The target is a YtkA-like domain-containing protein from bacteria.

Target sequence: MSSRMNSVPDELDTSTSLLSENGLFKVTYSIPDEPIPINTMQSWILHVETPDGLPVENAQINVDGDMPQHGHGLPTRPQVTEYLGNGDYKVEGLKFHMQGWWIVEFDITAQDKSDHVTFNLVLTQ

Starting binder sequence: PLPEEDREYLRELIRILEYDPDPSEEELENIYYFVDRTVARNLSEEKLAYLARRKREAESPRAYYIEAIRALLQ

Predicted complex (target, then binder):
């Protein structure tokens, strides 16, 4: 094997629950079916709480995604469509049109505080 | 130039825009949004200015977006 092309990094943290970059929020996503389907429209539940475990209500959340080894992002325009209570937000319109390394990013603003969290996905067929 | 996997996806978008007689409005909006962001990320300011003029002159949104995708494939 003479070279690696488009290889996924070996040490990616694929946790579904992370602390945001500045430590303001503990953020967890849930999916309805495993594994995450490729090229299929889907919804996630995003749970947002304080580091002490209190649900974060009335957050403004922006969603985006990208393939760091490619020249593009998501083929759709996902967004939070509903607050479900207890710090849970419905994220609709996610679609991952090809296998490989994806990131999904959330910008979260609540109570005049803003933070950012990035999840890694490694999608295979 | 973009990776071959990305180029193949772009060719499929052209096929949809050229040959699908009735794509849904949501499908078109997603294609347009994807292409707009992809050209902004990958093309020079000169090419983006050129495409902005072409967008104003285009006979339809579908015609413009086919042209924009072809610019990505060059």
């Amino acid at each position: 094997m003479s070279s690696r092309m488009n290889s996924v990094p070996d040490e990616l943290d694929t946790s579904t629950s992370l602390l945001s970059e500045n430590g303001l929020f503990k953020v967890t996503y849930s999916i309805p079916d495993e594994p995450i389907p490729i090229n299929t429209m889907q919804s996630w539940i995003l749970h947002v709480e304080t580091p002490d475990g209190l649900p974060v209500e009335n957050a403004q959340i922006n969603v985006d995604g990208d393939m760091p080894q490619h020249g593009h992002g998501l083929p759709t325009r996902p967004q939070v469509t509903e607050y479900l209570g207890n710090g849970d937000y419905k994220v609709e319109g996610l679609k991952f049109h090809m296998q490989g390394w994806w990131i999904v990013e959330f910008d979260i603003t609540a109570q005049d505080k803003s933070d950012h969290v990035t999840f890694n996905l490694v999608l295979t067929q | 130039p973009l990776p071959e996997e990305d180029r193949e996806y772009l060719r499929e978008l052209i096929r949809i825009l050229e040959y699908d007689p009735d794509p849904s409005e949501e499908e078109l909006e997603n294609i347009y949004y994807f292409v707009d962001r992809t050209v902004a990320r990958n093309l020079s300011e000169e090419k983006l200015a050129y495409l902005a003029r072409r967008k104003r002159e285009a006979e339809s949104p579908r015609a413009y977006y086919i042209e924009a995708i072809r610019a990505l494939l060059q």

The structures and binding effects described here are all computed, not measured, and only experiments could confirm them.

The first mutant combined D6L, L28A, V35T and A63E, and it was predicted to destabilize the complex strongly. In the starting design, the binder's Asp6, on the first helix, hydrogen-bonded to the target's His70 and His72 and packed against both. Leucine cannot make those hydrogen bonds, which probably hurt. Leu28, Val35 and Ala63 had no steady contact with the target, and with four edits made together the blame cannot be divided. The starting design remained the parent sequence.

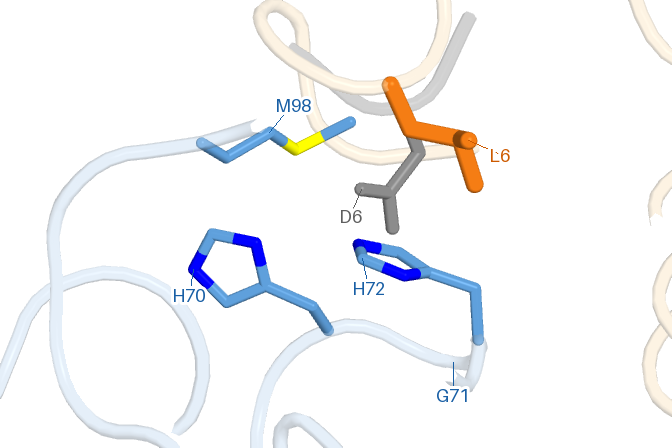
D6L in close-up, with the old side chain in gray, the new one in orange and the target's His70, Gly71, His72 and Met98 in blue. In every panel, a dashed line is a polar contact in that particular model; the discussion ignores those that don't recur across predictions.

The next mutant paired D6L with I16R, L43M and K47R. Again the complex was predicted to be far less stable than with the parent sequence, which was kept. Asp6 once more gave up a charged, hydrogen-bonding side chain for a greasy one facing two histidines. Ile16 on the first helix, Leu43 in a loop and Lys47 on the third helix did not steadily touch the target, so the contacts cannot show whether they added to the loss.

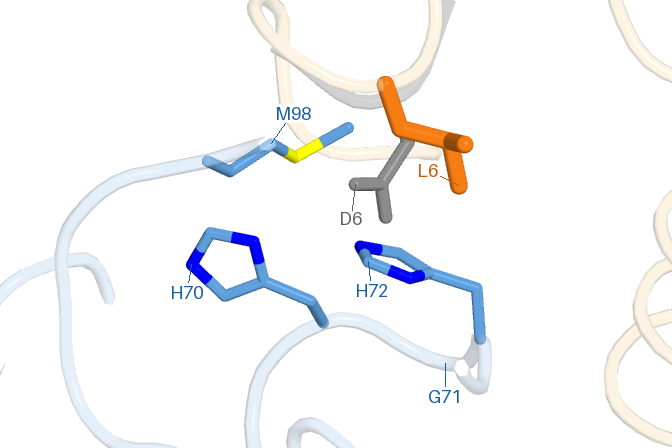
D6L beside the target's His70, Gly71, His72 and Met98.

Y9I was tested alone, and this single edit was predicted to be severely damaging. Tyr9 sits on the binder's first helix, where it packed against the target's His97. The model no longer placed the mutant reliably on the target, so isoleucine's own contacts cannot be read. Isoleucine is greasy but has no aromatic ring, and losing that ring against His97 is a likely reason for the drop. Tyr9 stayed in the parent sequence.

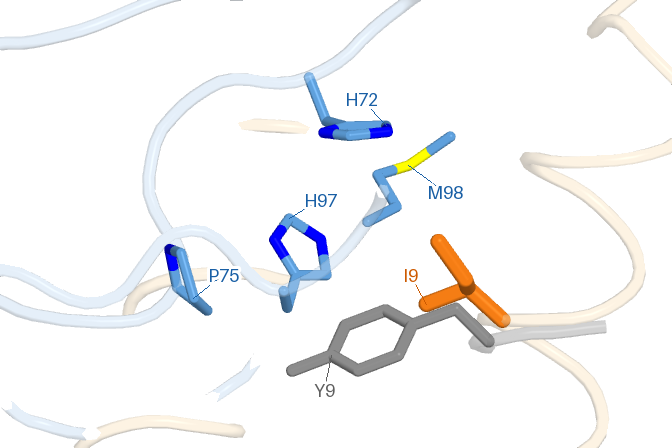
Y9I, with the target's His72, Pro75, His97 and Met98.

Another mutant brought together D6V, Y9F, Y33S and N42L. Predicted binding was greatly reduced, and the parent sequence went forward unchanged. Valine removed Asp6's hydrogen bonds to the target's His70 and His72. Phenylalanine kept the ring of Tyr9 but not its hydroxyl. On the second helix, serine was a much smaller partner than Tyr33 for the target's Arg77, while leucine could not replace the side-chain hydrogen bond from Asn42 to the backbone of the target's Gly71. Lost polar contacts may explain much of this, but no single edit can be held responsible.

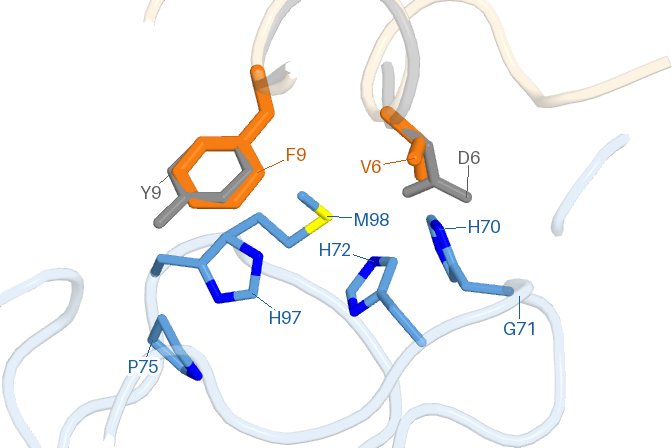
D6V and Y9F laid onto the earlier pose, near the target's His70, His72, His97 and Met98.

D6L then returned in the company of S24P, A49R and A71M. This mutant, too, was predicted to bind much more weakly than the parent sequence, which was retained. The other three positions, in a loop and on the third and fourth helices, had no steady target contact. The one interface contact directly altered was therefore that of Asp6 with the target's His70 and His72, and its loss is a plausible contributor. Effects of the other edits on the binder itself cannot be excluded.

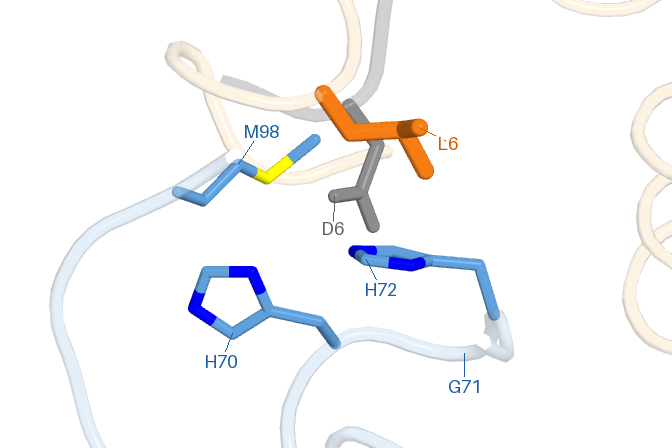
D6L, shown with the target's His70, Gly71, His72 and Met98.

The second helix was edited at four places at once: N30L, T38G, R37H and R41Y. The result was predicted to be strongly destabilizing, so none of these edits was kept. In the parent sequence, Arg37 formed a salt bridge with the target's Asp64, and Arg41 formed one with Asp66 while also hydrogen-bonding to the backbone of His70. Asn30 packed on Thr76, and Thr38 lightly met Gly71 and His72. Giving up two arginines opposite two aspartates is the likeliest problem, though the edits were not separated.

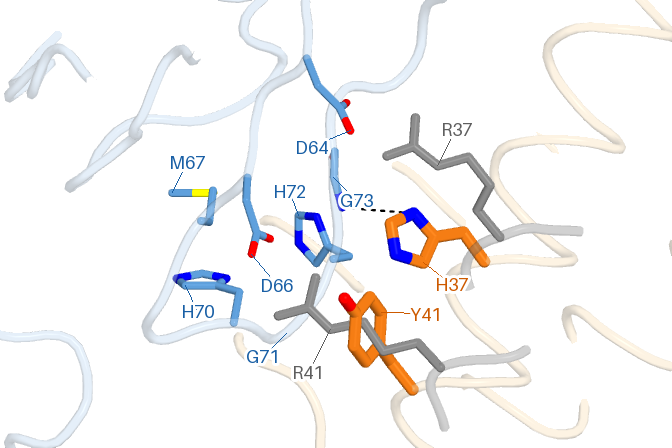
R37H and R41Y, facing the target's Asp64, Asp66, His70 and Gly71.

E5L, D6I, Y33T and N42T came next as a set, and together they were predicted to be highly damaging. Glu5 had packed on the target's Met98, a contact that leucine might suit, yet the mutant had no dependable placement in which to see it. Isoleucine ended the hydrogen bonding of Asp6, and threonine offered Arg77 far less surface than Tyr33 had. At position 42, threonine is still polar but shorter than asparagine. The combined loss of polar and aromatic contacts may outweigh any gain at position 5. The parent sequence did not change.

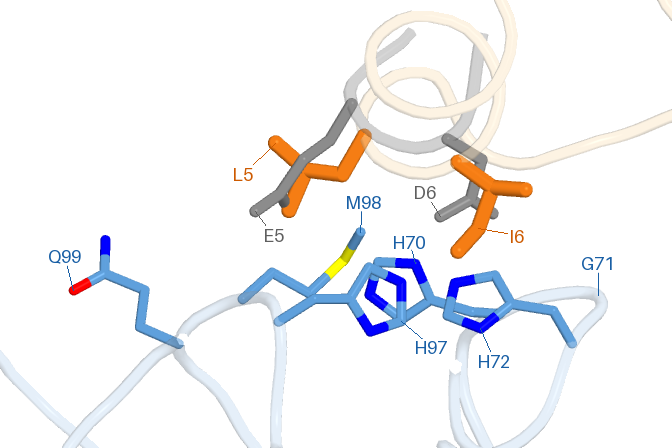
E5L and D6I laid onto the earlier pose, near the target's His70, His72, Met98 and Gln99.

With Y9M, N30D, Y33I and R41L, the complex was again predicted to be far less stable, and the parent sequence stood. Two tyrosines lost their rings, one packed on the target's His97 and the other on Arg77. Leucine also removed the positive charge that Arg41 had set against Asp66. Those losses probably mattered. Whether aspartate at position 30, close to the target's Thr76, helped or hurt cannot be told from this combination.

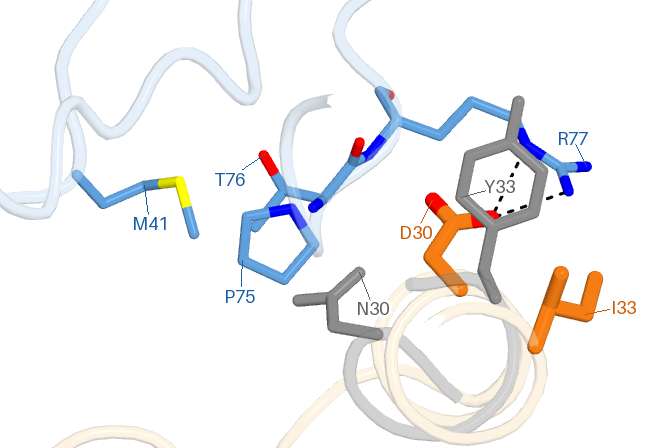
N30D and Y33I, with the target's Met41, Pro75, Thr76 and Arg77.

Attention moved to the ends of the chain with L2F, P3L, E5M and Q74A, a mutant predicted to bind more tightly than its parent. Leu3 now packed on the target's Asn6 and His70, where Pro3 had only brushed Gln69. Met5 kept the contact with Met98 and added one with His70. Phe2 lightly touched His70 and Gly71, and residue 74 stayed clear of the target. The extra nonpolar contact near the binder's start probably outweighed the loss of Arg41's hydrogen bond to the backbone of His70. All four edits were carried forward in a new parent sequence, though their separate shares are unknown.

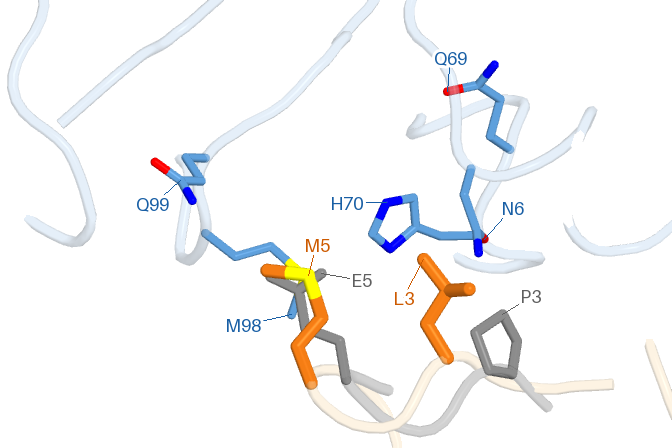
P3L and E5M, near the target's Asn6, Gln69, His70, Met98 and Gln99.

I69L was a quiet edit on the fourth helix, and predicted binding was essentially unchanged. Neither side chain steadily touched the target. Elsewhere, Tyr9 gained packing on the target's Met98 while Leu3 lost its contact with Asn6. Swapping one nonpolar side chain for another of the same size, away from the interface, would be expected to matter little. The parent sequence kept Ile69.

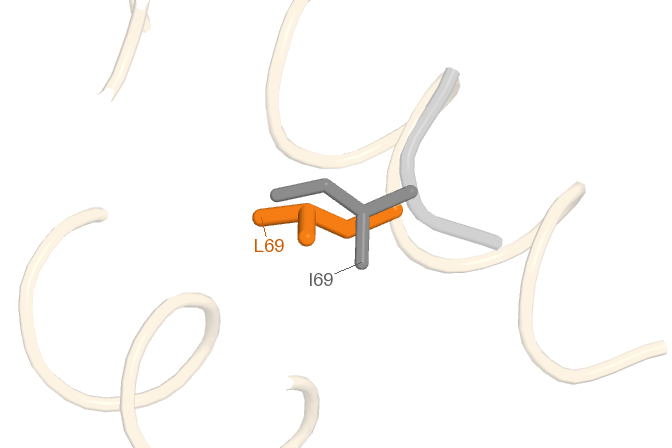
I69L on the binder's fourth helix, with no target residue close enough to be drawn.

A return to the second helix combined N30S, Y33D, F34R and R41K. It was predicted to be severely destabilizing, and the parent sequence was left alone. Phe34 had packed on the target's His72 and Leu74, and arginine put a charge in that largely nonpolar spot. Aspartate replaced the ring of Tyr33 near Arg77. Lysine kept the positive charge of Arg41, but that was not enough to rescue the set. Loss of the two aromatic contacts is a reasonable suspect, not a proven cause.

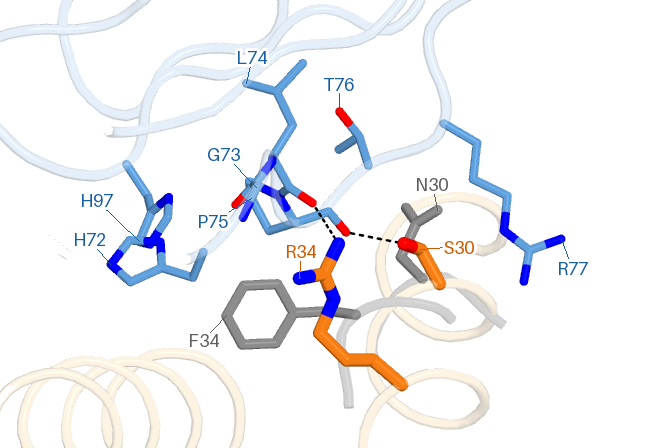
N30S and F34R, with the target's His72, Leu74, Pro75, Thr76 and Arg77.

T38S, made alone, was predicted to bind more weakly than the parent sequence, by a clear margin but without the collapse seen in many others. Thr38 had lightly touched the target's Gly71 and His72, whereas Ser38 reached only His72. Phe2 gained packing on His72, but Leu3 lost its contact with Asn6. Serine is smaller by one methyl group, and that lost bulk may account for part of the drop. Threonine was kept.

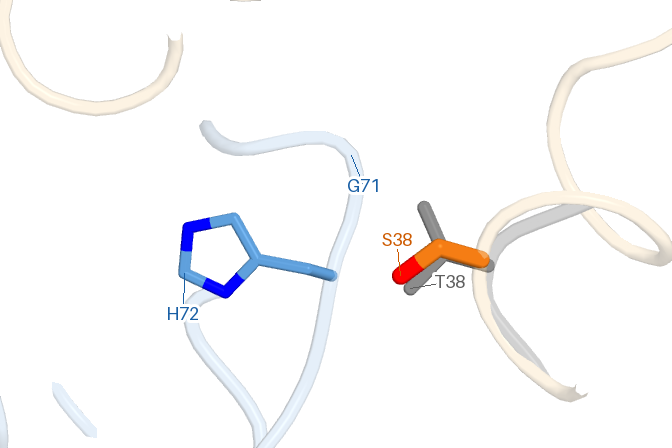
T38S, beside the target's Gly71 and His72.

P1S changed the binder's very first residue, and the edit was predicted to be advantageous. Pro1 had no steady contact with the target, while Ser1 came lightly against Met1, Ser2 and Arg4 at the target's own start. These new contacts may contribute, although they are slight and do not fully explain the gain. P1S joined the parent sequence.

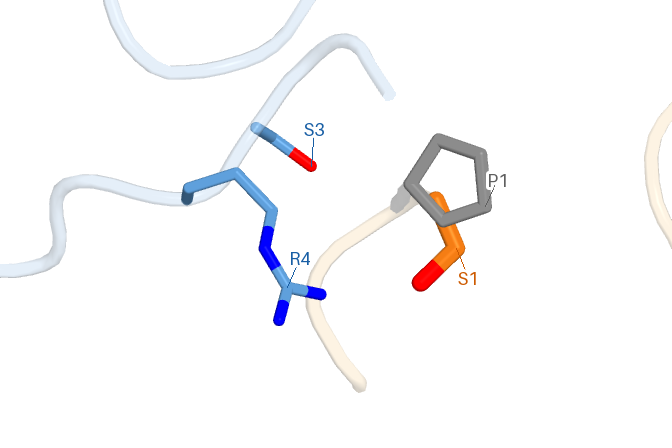
P1S at the start of the binder, near the target's Ser3 and Arg4.

M5F, Y33D, F34Y and R41L were then tried together, and predicted binding fell sharply. Phe5 and Tyr34 both kept an aromatic or nonpolar character, but Asp33 removed the ring packed on the target's Arg77, and Leu41 could not form the salt bridge with Asp66. The loss of that charge pairing is one likely factor. The mutant does not reveal how phenylalanine at position 5 or tyrosine at position 34 would fare alone, and the parent sequence was unaltered.

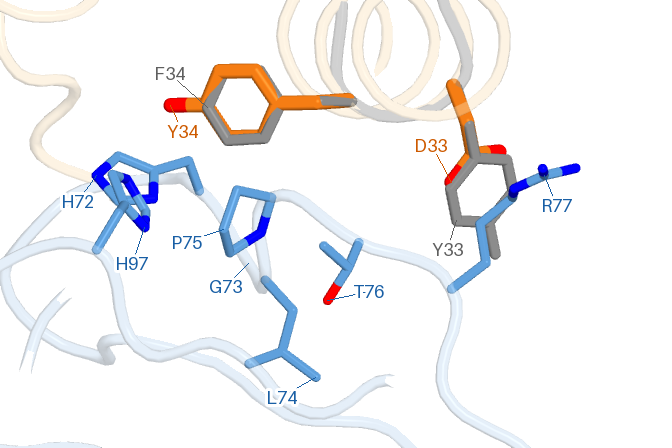
Y33D and F34Y laid onto the earlier pose, near the target's His72, Leu74, Pro75 and Arg77.

F34R was next examined by itself. Even alone, it was predicted to destabilize the complex strongly, and Phe34 was retained. The phenylalanine had packed on the target's His72, Leu74 and Pro75. Replacing it with a long, charged side chain probably cost that nonpolar packing, and the model could no longer settle on a reliable placement for the binder.

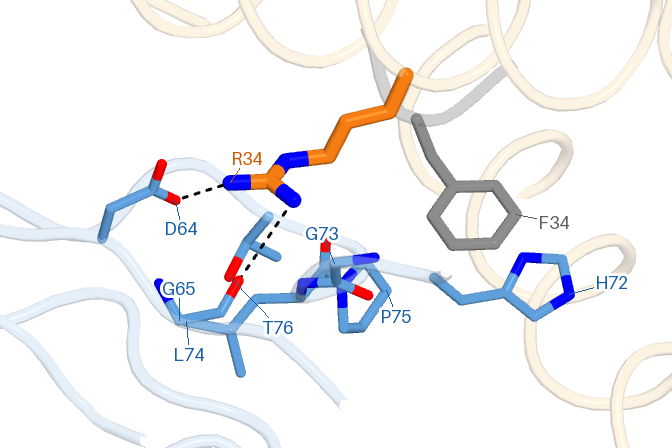
F34R, with the target's Asp64, His72, Leu74 and Pro75.

F2D put a negative charge in the binder's first loop, and the complex was predicted to be much less stable. Asp2 did pack on the target's His70, but its neighbors shifted: Leu3 lost His70, and Met5 exchanged His70 and Met98 for Gln99. Arg41 gained packing on His72. The likely cost was the nonpolar packing by Leu3 and Met5, which the new contacts did not repay. The parent sequence kept Phe2.

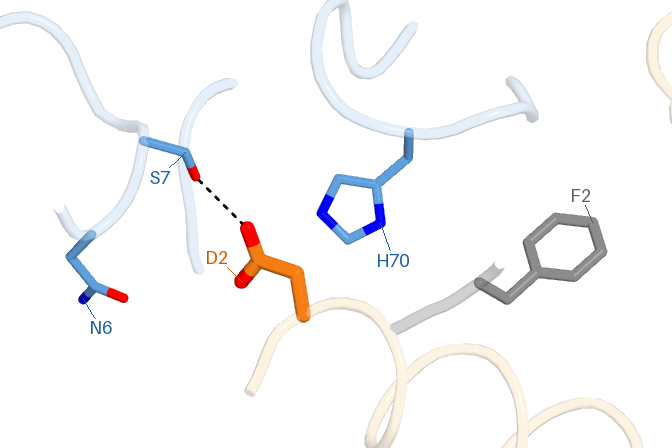
F2D, with the old binder laid onto the new pose and the target's Asn6, Ser7 and His70 drawn.

N30R was a single edit on the second helix, and it was predicted to be very damaging. Asn30 had packed on the target's Thr76 and hydrogen-bonded to Arg77. Arg30 still packed on Thr76, but the hydrogen bond was gone. Placing one positive charge near another may also have been unfavorable. Asn30 therefore stayed.

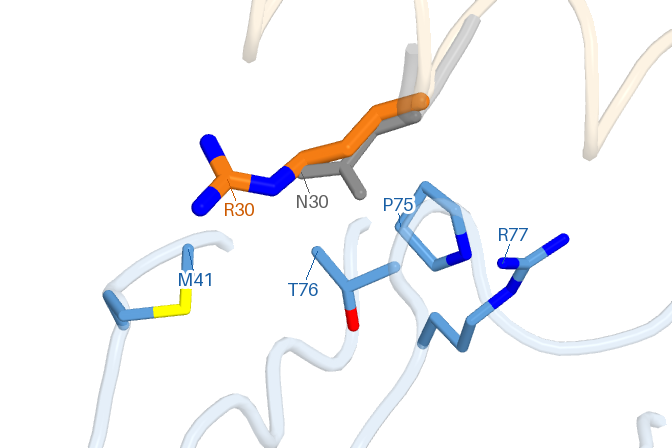
N30R, near the target's Met41, Pro75, Thr76 and Arg77.

The best design overall was therefore the parent sequence carrying P1S, L2F, P3L, E5M and Q74A, predicted to bind far more tightly than the starting binder.

Final binder sequence: SFLEMDREYLRELIRILEYDPDPSEEELENIYYFVDRTVARNLSEEKLAYLARRKREAESPRAYYIEAIRALLA

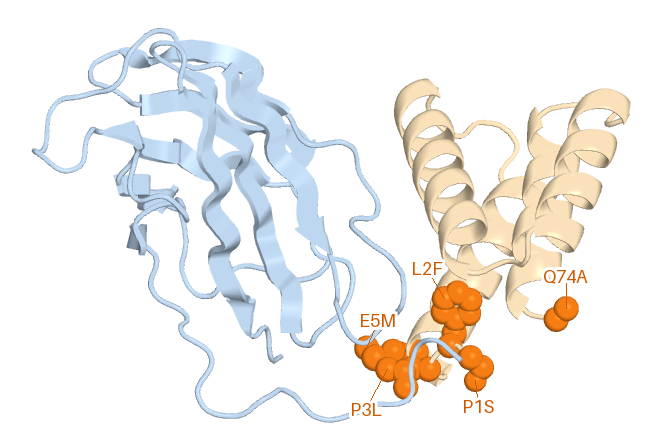
The whole final complex, with the target in pale blue, the binder in pale orange and the side chains that differ from the start as orange spheres.

What does this target want from a binder? The predictions favor a nonpolar patch near the binder's start, with Leu3 and Met5 against the target's His70 and Met98. Phe2 supports it, and aspartate there was harmful. A small serine at position 1 was favored over proline.

On the first helix, Asp6 should stay acidic and able to hydrogen-bond to His70 and His72. Leucine, isoleucine and valine all appeared in failed mutants, though always alongside other edits. Position 9 favors tyrosine against His97. Isoleucine failed there alone, while phenylalanine and methionine were tested only in combinations.

On the second helix, Phe34 supplies nonpolar packing against His72, Leu74 and Pro75, and arginine is best avoided. Asn30 suits the edge near Thr76 and Arg77 better than arginine does, and Thr38 is modestly preferred to serine. Arg37 and Arg41 match the negative charges of Asp64 and Asp66, Tyr33 packs on Arg77, and Asn42 hydrogen-bonds to the backbone of Gly71. Keeping these four is the cautious choice, since replacements were tried only in groups. Away from the interface, the exchange of Ile69 for leucine was tolerated, but that does not make every distant position free to change.